Engineer: A proline on a strand of our target, a pyridoxamine 5'-phosphate oxidase family protein from Rhodospirillales, sits where both a strand and a helix of a 72-residue minibinder meet it.

The target sequence is: MAFSQQIKDLIFNAHKDHCVCMLATVGDDGPNISPKGSVIIYDDEHLAYWERSKKAALKNVQNDNRVVVMYSNKALAEGGGLDLPGGIIRFYGTAEIHERGEFRDKVRTMLQEREIDHEGAEEGFAVLIKLDRAVDMRGKPVN

The starting binder is: HTPAEEEEIRIDEPSFAEMNKAFFDLGERGVDDVEFTFTAGGVVSSSSDVTERMLSLARNVAEMARKYLNEG

Co-folded model of the target and the binder:
């Protein structure tokens, strides 16, 4: 699925816009919500994020790779020129963990400086999310 | 198969917006590895440094997370 430049810019500028994407994962104990400040649009079919904290979200993905990434931007909820109801995008997909290799290396080069400055960032994993769909809060495609 | 719009998720935009701000503020202070697991016994945080307000917001987000994951 190809995203408009407007959607690409929203995700790229999330931190500048004071937003952090939330990652939802499936766990044996129940679902988990984890902030992932490193979420990027990797290509037309993938998101990616950098997994450095390696807590319950990682364990969940290793057992059940279904994920949802939620972007929320309150300023857009007021209809600020982009038709995005509630300022919300939901990305549905399946995760692939890359502890090493060319996909990890590429994601590493795409990280913003603040993400590589975190403790443990050098030992992080790249997680690619193969996208199934991306929808607004009403379930309509965002592209 | 149609997404689950027939029982449309009541997206609690204010709770998501407040949780987004809470996560962002924590990240600016270097605390960006806080996560929540929504167990049958309640919400479990990865850190004891979270506020009661964050726990309340997490409970609201939990219902939406569960529903979103089941829409797979």
């Amino acid at each position: 699925m190809a995203f408009s430049q407007q959607i690409k810019d929203l995700i790229f500028n999330a931190h500048k816009d004071h937003c952090v994407c939330m990652l939802a994962t499936v766990g044996d104990d129940g679902p988990n919500i984890s902030p992932k400040g490193s979420v990027i649009i990797y290509d037309d079919e993938h998101l990616a994020y950098w997994e450095r904290s390696k807590k319950a979200a990682l364990k969940n993905v290793q057992n059940d790779n279904r994920v949802v990434v939620m972007y929320s931007n309150k300023a857009l909820a007021e209809g600020g020129g982009l038709d995005l109801p509630g300022g919300i995008i939901r990305f549905y997909g399946t995760a692939e963990i890359h502890e090493r290799g060319e996909f990890r290396d590429k994601v590493r080069t795409m990280l913003q400086e603040r993400e590589i400055d975190h403790e443990g960032a050098e030992e992080g994993f790249a997680v690619l999310i193969k996208l199934d769909r991306a929808v607004d809060m009403r379930g309509k495609p965002v592209n | 198969h149609t997404p689950a719009e027939e029982e449309e998720i009541r997206i609690d935009e204010p709770s998501f917006a407040e949780m987004n701000k809470a996560f962002f503020d924590l990240g600016e202070r270097g605390v960006d590895d806080v996560e929540f697991t929504f167990t049958a016994g309640g919400v479990v945080s990865s850190s004891s440094d979270v506020t009661e307000r964050m726990l309340s917001l997490a409970r609201n987000v939990a219902e939406m997370a569960r529903k979103y994951l089941n829409e797979g």

How do they fit together?

Analyst: All structures here are models, and the effects on binding are predicted from them, not measured. That proline is the target's Pro31. The binder's strand pairs alongside it, the first helix covers target Cys19 and Met22, and the second helix reaches target Val68 and Tyr92. An acidic binder loop faces target Arg52 and Lys55.

Engineer: How does the binder substitution Asn20Leu compare with the start?

Analyst: It is predicted to impair binding. Asn20, on the first helix, rests against target Cys19 and hydrogen-bonds to the backbone of Val20. Leucine cannot make that bond, which may explain the loss, though the mutant has no reliable modelled placement.

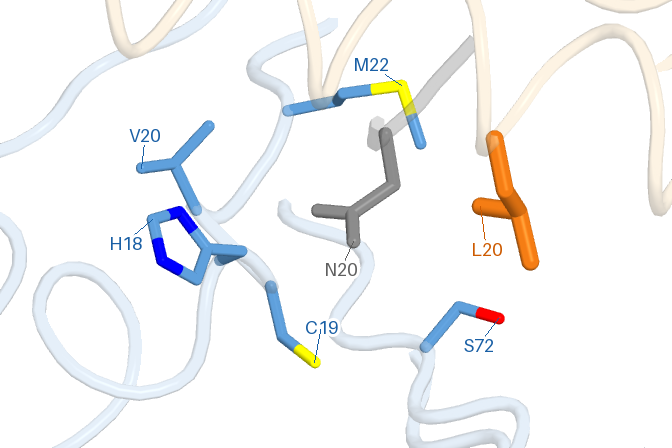
Asn20Leu, with the old side chain gray, the new one orange, and target residues including Cys19 and Val20 blue. Each close-up shows one of several predicted models, with close polar atoms joined by dashes; the text counts only contacts that most of the models share.

Engineer: What about Glu13Arg + Phe24Val + Glu35Asp + Leu69Val?

Analyst: That mutant comes out behind in the prediction. In the start, the loop's Glu35 hydrogen-bonds to target Ser34 and the backbone of Ala56 and Ala57, which a shorter aspartate might not reach. The valines also shrink two packing side chains. With the new arrangement uncertain, no single substitution can be blamed.

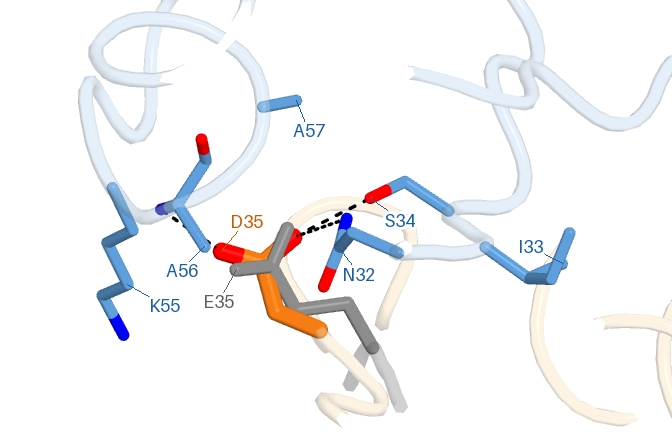
Glu35Asp near target Ser34, Ala56 and Ala57.

Engineer: And Asn20Trp + Glu35Tyr + Phe36Ala + Thr39Lys?

Analyst: The predicted effect is negative. Bulky aromatics replace two hydrogen-bonding side chains, a plausible cost, while binder Phe36 bonds through its backbone and Thr39 only grazes the target. The models settle on no clear arrangement, so the cause stays open.

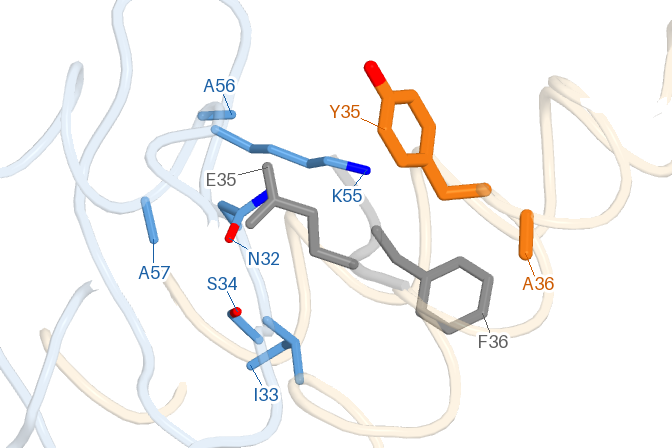
Glu35Tyr + Phe36Ala, laid onto the earlier design's pose, near target Asn32, Ile33 and Ser34.

Engineer: What does Asp33Tyr do alone?

Analyst: It is predicted to be harmful. The loop's Asp33 forms a salt bridge with target Lys55, and neutral tyrosine cannot. Lost charge pairing is a likely reason, although the tyrosine's own contacts are uncertain.

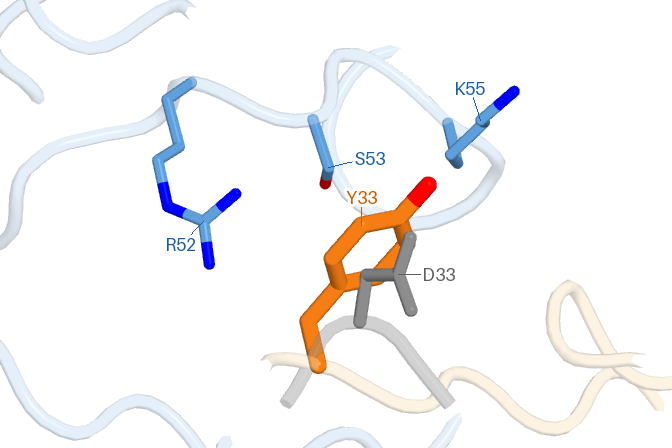
Asp33Tyr beside target Arg52, Ser53 and Lys55.

Engineer: How about Glu5Tyr + Met19Trp + Asp32Trp + Thr37Val?

Analyst: The set is predicted to impair binding, so the start remains the running best. It removes Asp32's salt bridge to target Arg52 and hydrogen bond to His118, plus the Thr37 hydroxyl that bonds to target Asn32. Tryptophan might also crowd target Met22, where binder Met19 sits. No dependable structure separates these possibilities.

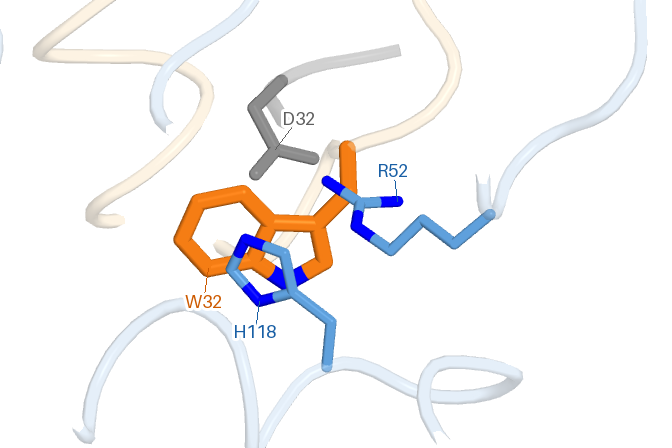
Asp32Trp with target Arg52 and His118.

Engineer: What happens with Phe38Leu?

Analyst: It is predicted to improve binding greatly, and becomes the running best. On the binder's strand, phenylalanine contacts target Pro31 and Ile33. Leucine lies against Gly30 and Pro31, keeping the backbone hydrogen bond to Pro31 and adding one to Gly30. Binder Ala65 also gains contact with the proline. The smaller side chain may let strand and helix settle closer.

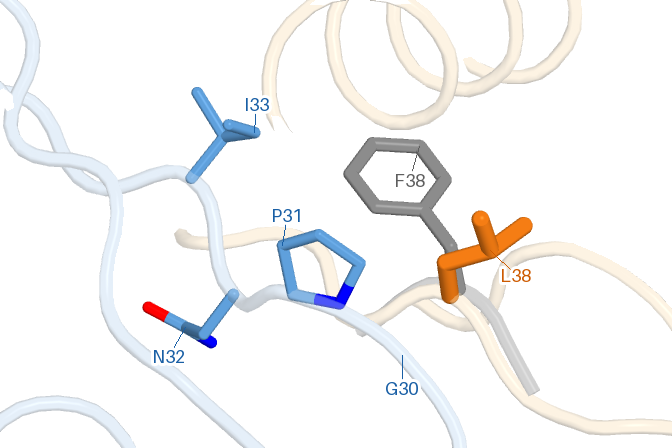
Phe38Leu beside target Gly30, Pro31 and Ile33.

Engineer: With Leu38 carried forward, what does Thr37Gln do?

Analyst: The predicted effect is neutral. Glutamine keeps the hydrogen bond to target Asn32 and adds others to Asn60 and the Gly30 backbone. Binder Phe36, however, loses its backbone bond to Asn32, so the changes may cancel.

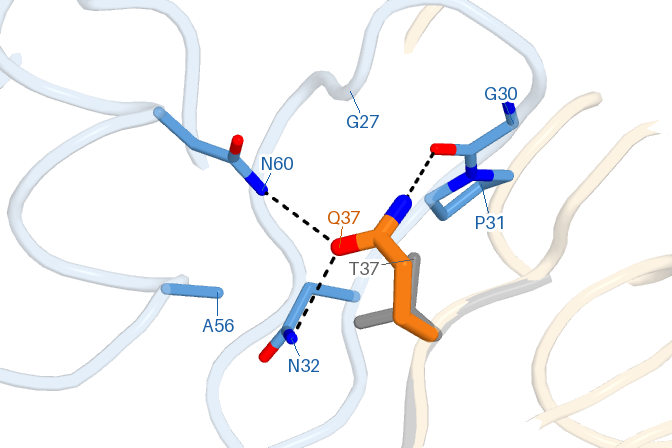
Thr37Gln among target Gly30, Asn32 and Asn60.

Engineer: And His1Lys?

Analyst: It comes out level in the prediction. Histidine at the binder's tip leans on target Arg138, whereas lysine hardly reaches it, suggesting that this contact matters little.

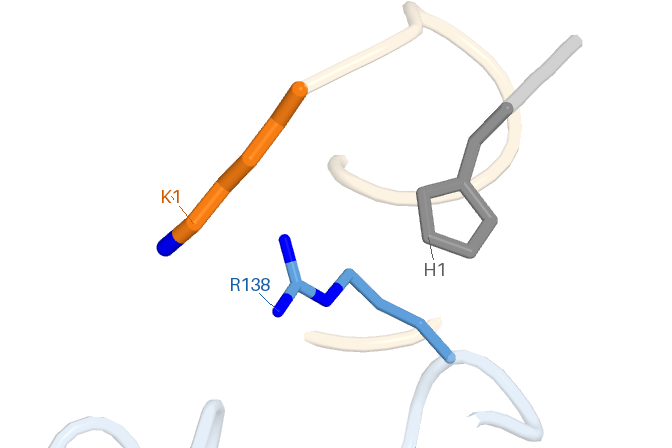
His1Lys near target Arg138, with the old binder laid onto the new pose.

Engineer: How does Glu13Tyr fare?

Analyst: It is predicted to be harmless, with no gain. This first-helix position keeps its contact with target Gly86 and trades Met137 for Ala77, apparently an even exchange.

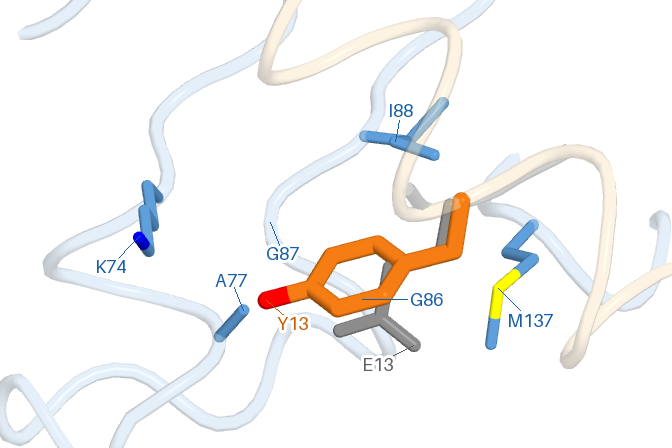
Glu13Tyr near target Ala77, Gly86 and Met137.

Engineer: And Glu13Met, at the same position?

Analyst: Predicted binding is about unchanged. Methionine retains target Gly86 and Met137 and adds Ala77. The position seems to accept acidic, aromatic and flexible nonpolar side chains alike.

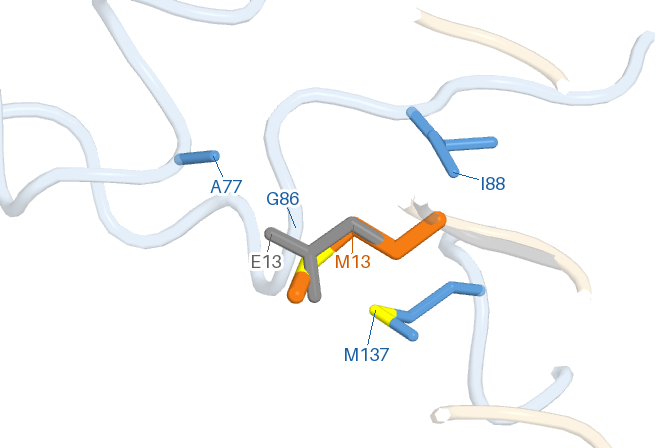
Glu13Met with target Ala77, Gly86, Ile88 and Met137.

Engineer: What about Ala40Lys?

Analyst: It ties in the prediction, so the running best still carries only Phe38Leu. Alanine on the strand just brushes target Asp29. Lysine makes fuller contact but forms no salt bridge in the model, despite the opposite charges.

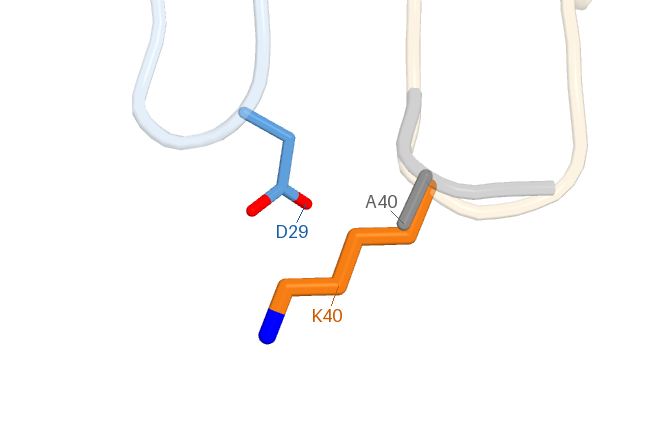
Ala40Lys beside target Asp29.

Engineer: What happens with Phe23Leu + Phe36Leu + Tyr68Leu + Gly72Gln?

Analyst: This mutant comes out ahead in the prediction and becomes the running best. Where the terminal glycine scarcely meets the target, Gln72 lies against Arg66 and Tyr92 and hydrogen-bonds to the Gly93 backbone. Leu23 keeps target Met22 and Pro35 but releases Val20 and Ile33. Leu68 keeps target Val68, Arg90 and Tyr92 but releases Met70, and Leu36 preserves the strand's backbone bonds. The new terminal contacts may help, but no substitution is isolated.

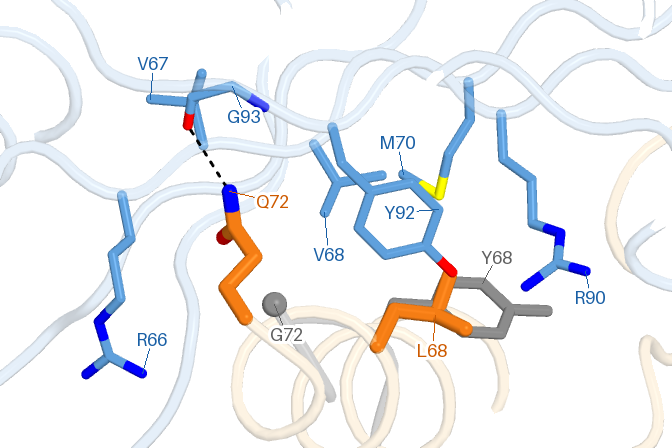
Tyr68Leu + Gly72Gln near target Arg66, Val68, Tyr92 and Gly93.

Engineer: Keeping those four, what does Ala62Leu do?

Analyst: The predicted effect is negligible. From the second helix, leucine reaches target Pro31, Asn32 and Ile33, a stretch alanine only skims. Meanwhile binder Leu38 loses its packing with target Gly30, and binder Ala65 with Pro31, so the added bulk may just displace neighbours. Alanine stays.

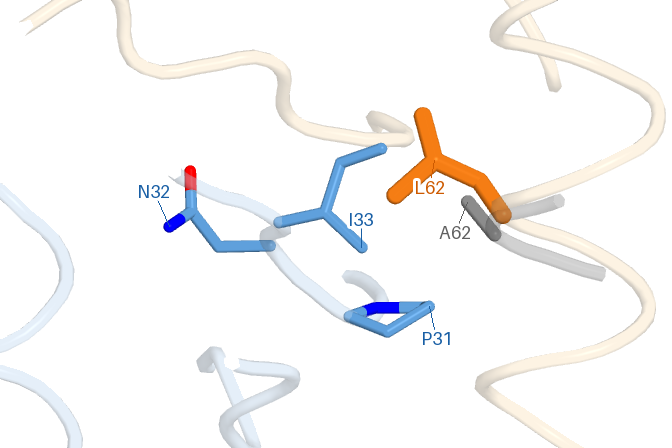
Ala62Leu beside target Pro31, Asn32 and Ile33.

Engineer: And Phe24Ala?

Analyst: It is predicted to impair binding severely. The first helix's phenylalanine spans target His15, His18 and Cys19, while alanine reaches only His18. Binder Asn20 also loses its bond to the His18 backbone. The ring probably both covers this patch and steadies the helix.

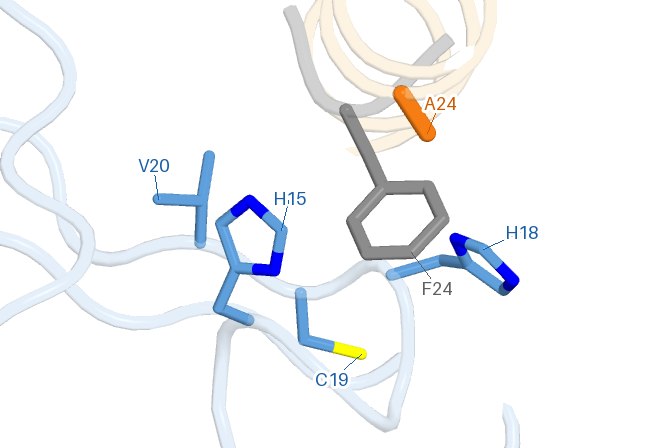
Phe24Ala with target His15, His18 and Cys19.

Engineer: How about Phe16Leu + Ala17Asp + Asn20Gln + Ala65Val?

Analyst: That mutant falls far behind in the prediction. Leu16 exchanges target Ile88 for Met22. Gln20 keeps the bond to target Val20 and gains one to Ser72, but loses the one to His18. Asp17 and Val65 add contacts with target Lys74 and Ile33 respectively, while binder Ile11 leaves target Arg90 and Met137. The first helix may shift, but these contacts do not clearly explain so large a loss.

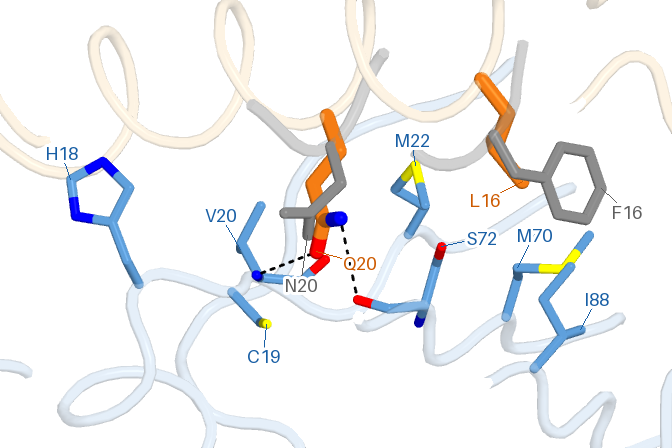
Asn20Gln + Phe16Leu among target His18, Val20, Met22, Ser72 and Ile88.

Engineer: What does Asp33Gln do?

Analyst: Its predicted effect is negative. Glutamine stays against target Ser53 and reaches Arg52, but the salt bridge with Lys55 disappears. Since tyrosine also falls behind here, the negative charge seems to be what counts.

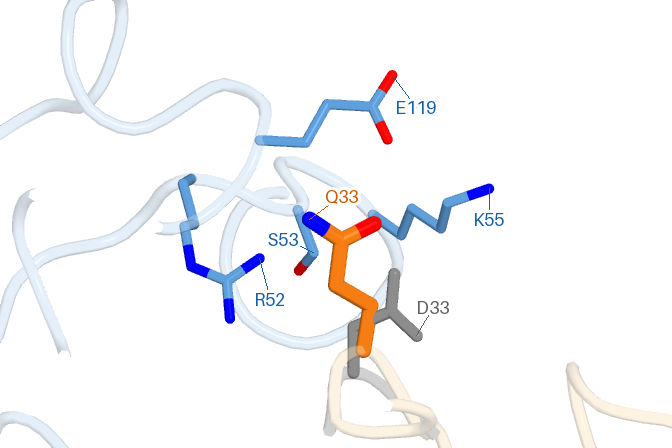
Asp33Gln near target Arg52, Ser53 and Lys55.

Engineer: Which design ranks highest overall?

Analyst: The one carrying Phe23Leu + Phe36Leu + Phe38Leu + Tyr68Leu + Gly72Gln. It comes out far ahead of the start in the prediction, with a confidently modelled interface.

Its sequence is: HTPAEEEEIRIDEPSFAEMNKALFDLGERGVDDVELTLTAGGVVSSSSDVTERMLSLARNVAEMARKLLNEQ

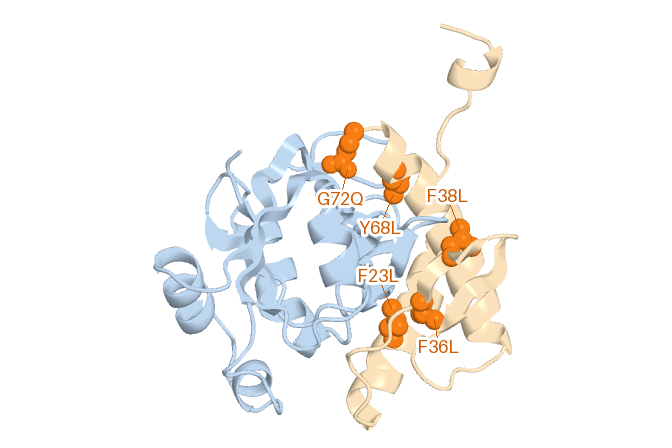
The whole final complex, with the target pale blue, the binder pale orange, and side chains that differ from the start as orange spheres.

Engineer: So what does this target want from a binder?

Analyst: The predictions favor a strand paired with the target backbone from Gly30 to Ile33, with leucine over phenylalanine at binder position 38. On the first helix, they favor a large ring at 24 against target His15, His18 and Cys19, and asparagine at 20 for backbone hydrogen bonds. In the loop, they favor aspartate at 33 facing target Lys55. Binder Asp32 and Glu35 add polar contacts, and Leu69 packs broadly around target Val68, though these are changed only in groups. Leucines at 23, 36 and 68 with glutamine at 72 are favored as a set.

The predictions argue against neutralizing Asp33, cutting Phe24 down to alanine or making Asn20 nonpolar. Extra contacts at binder positions 13, 37, 40 and 62 are tolerated but bring no predicted gain.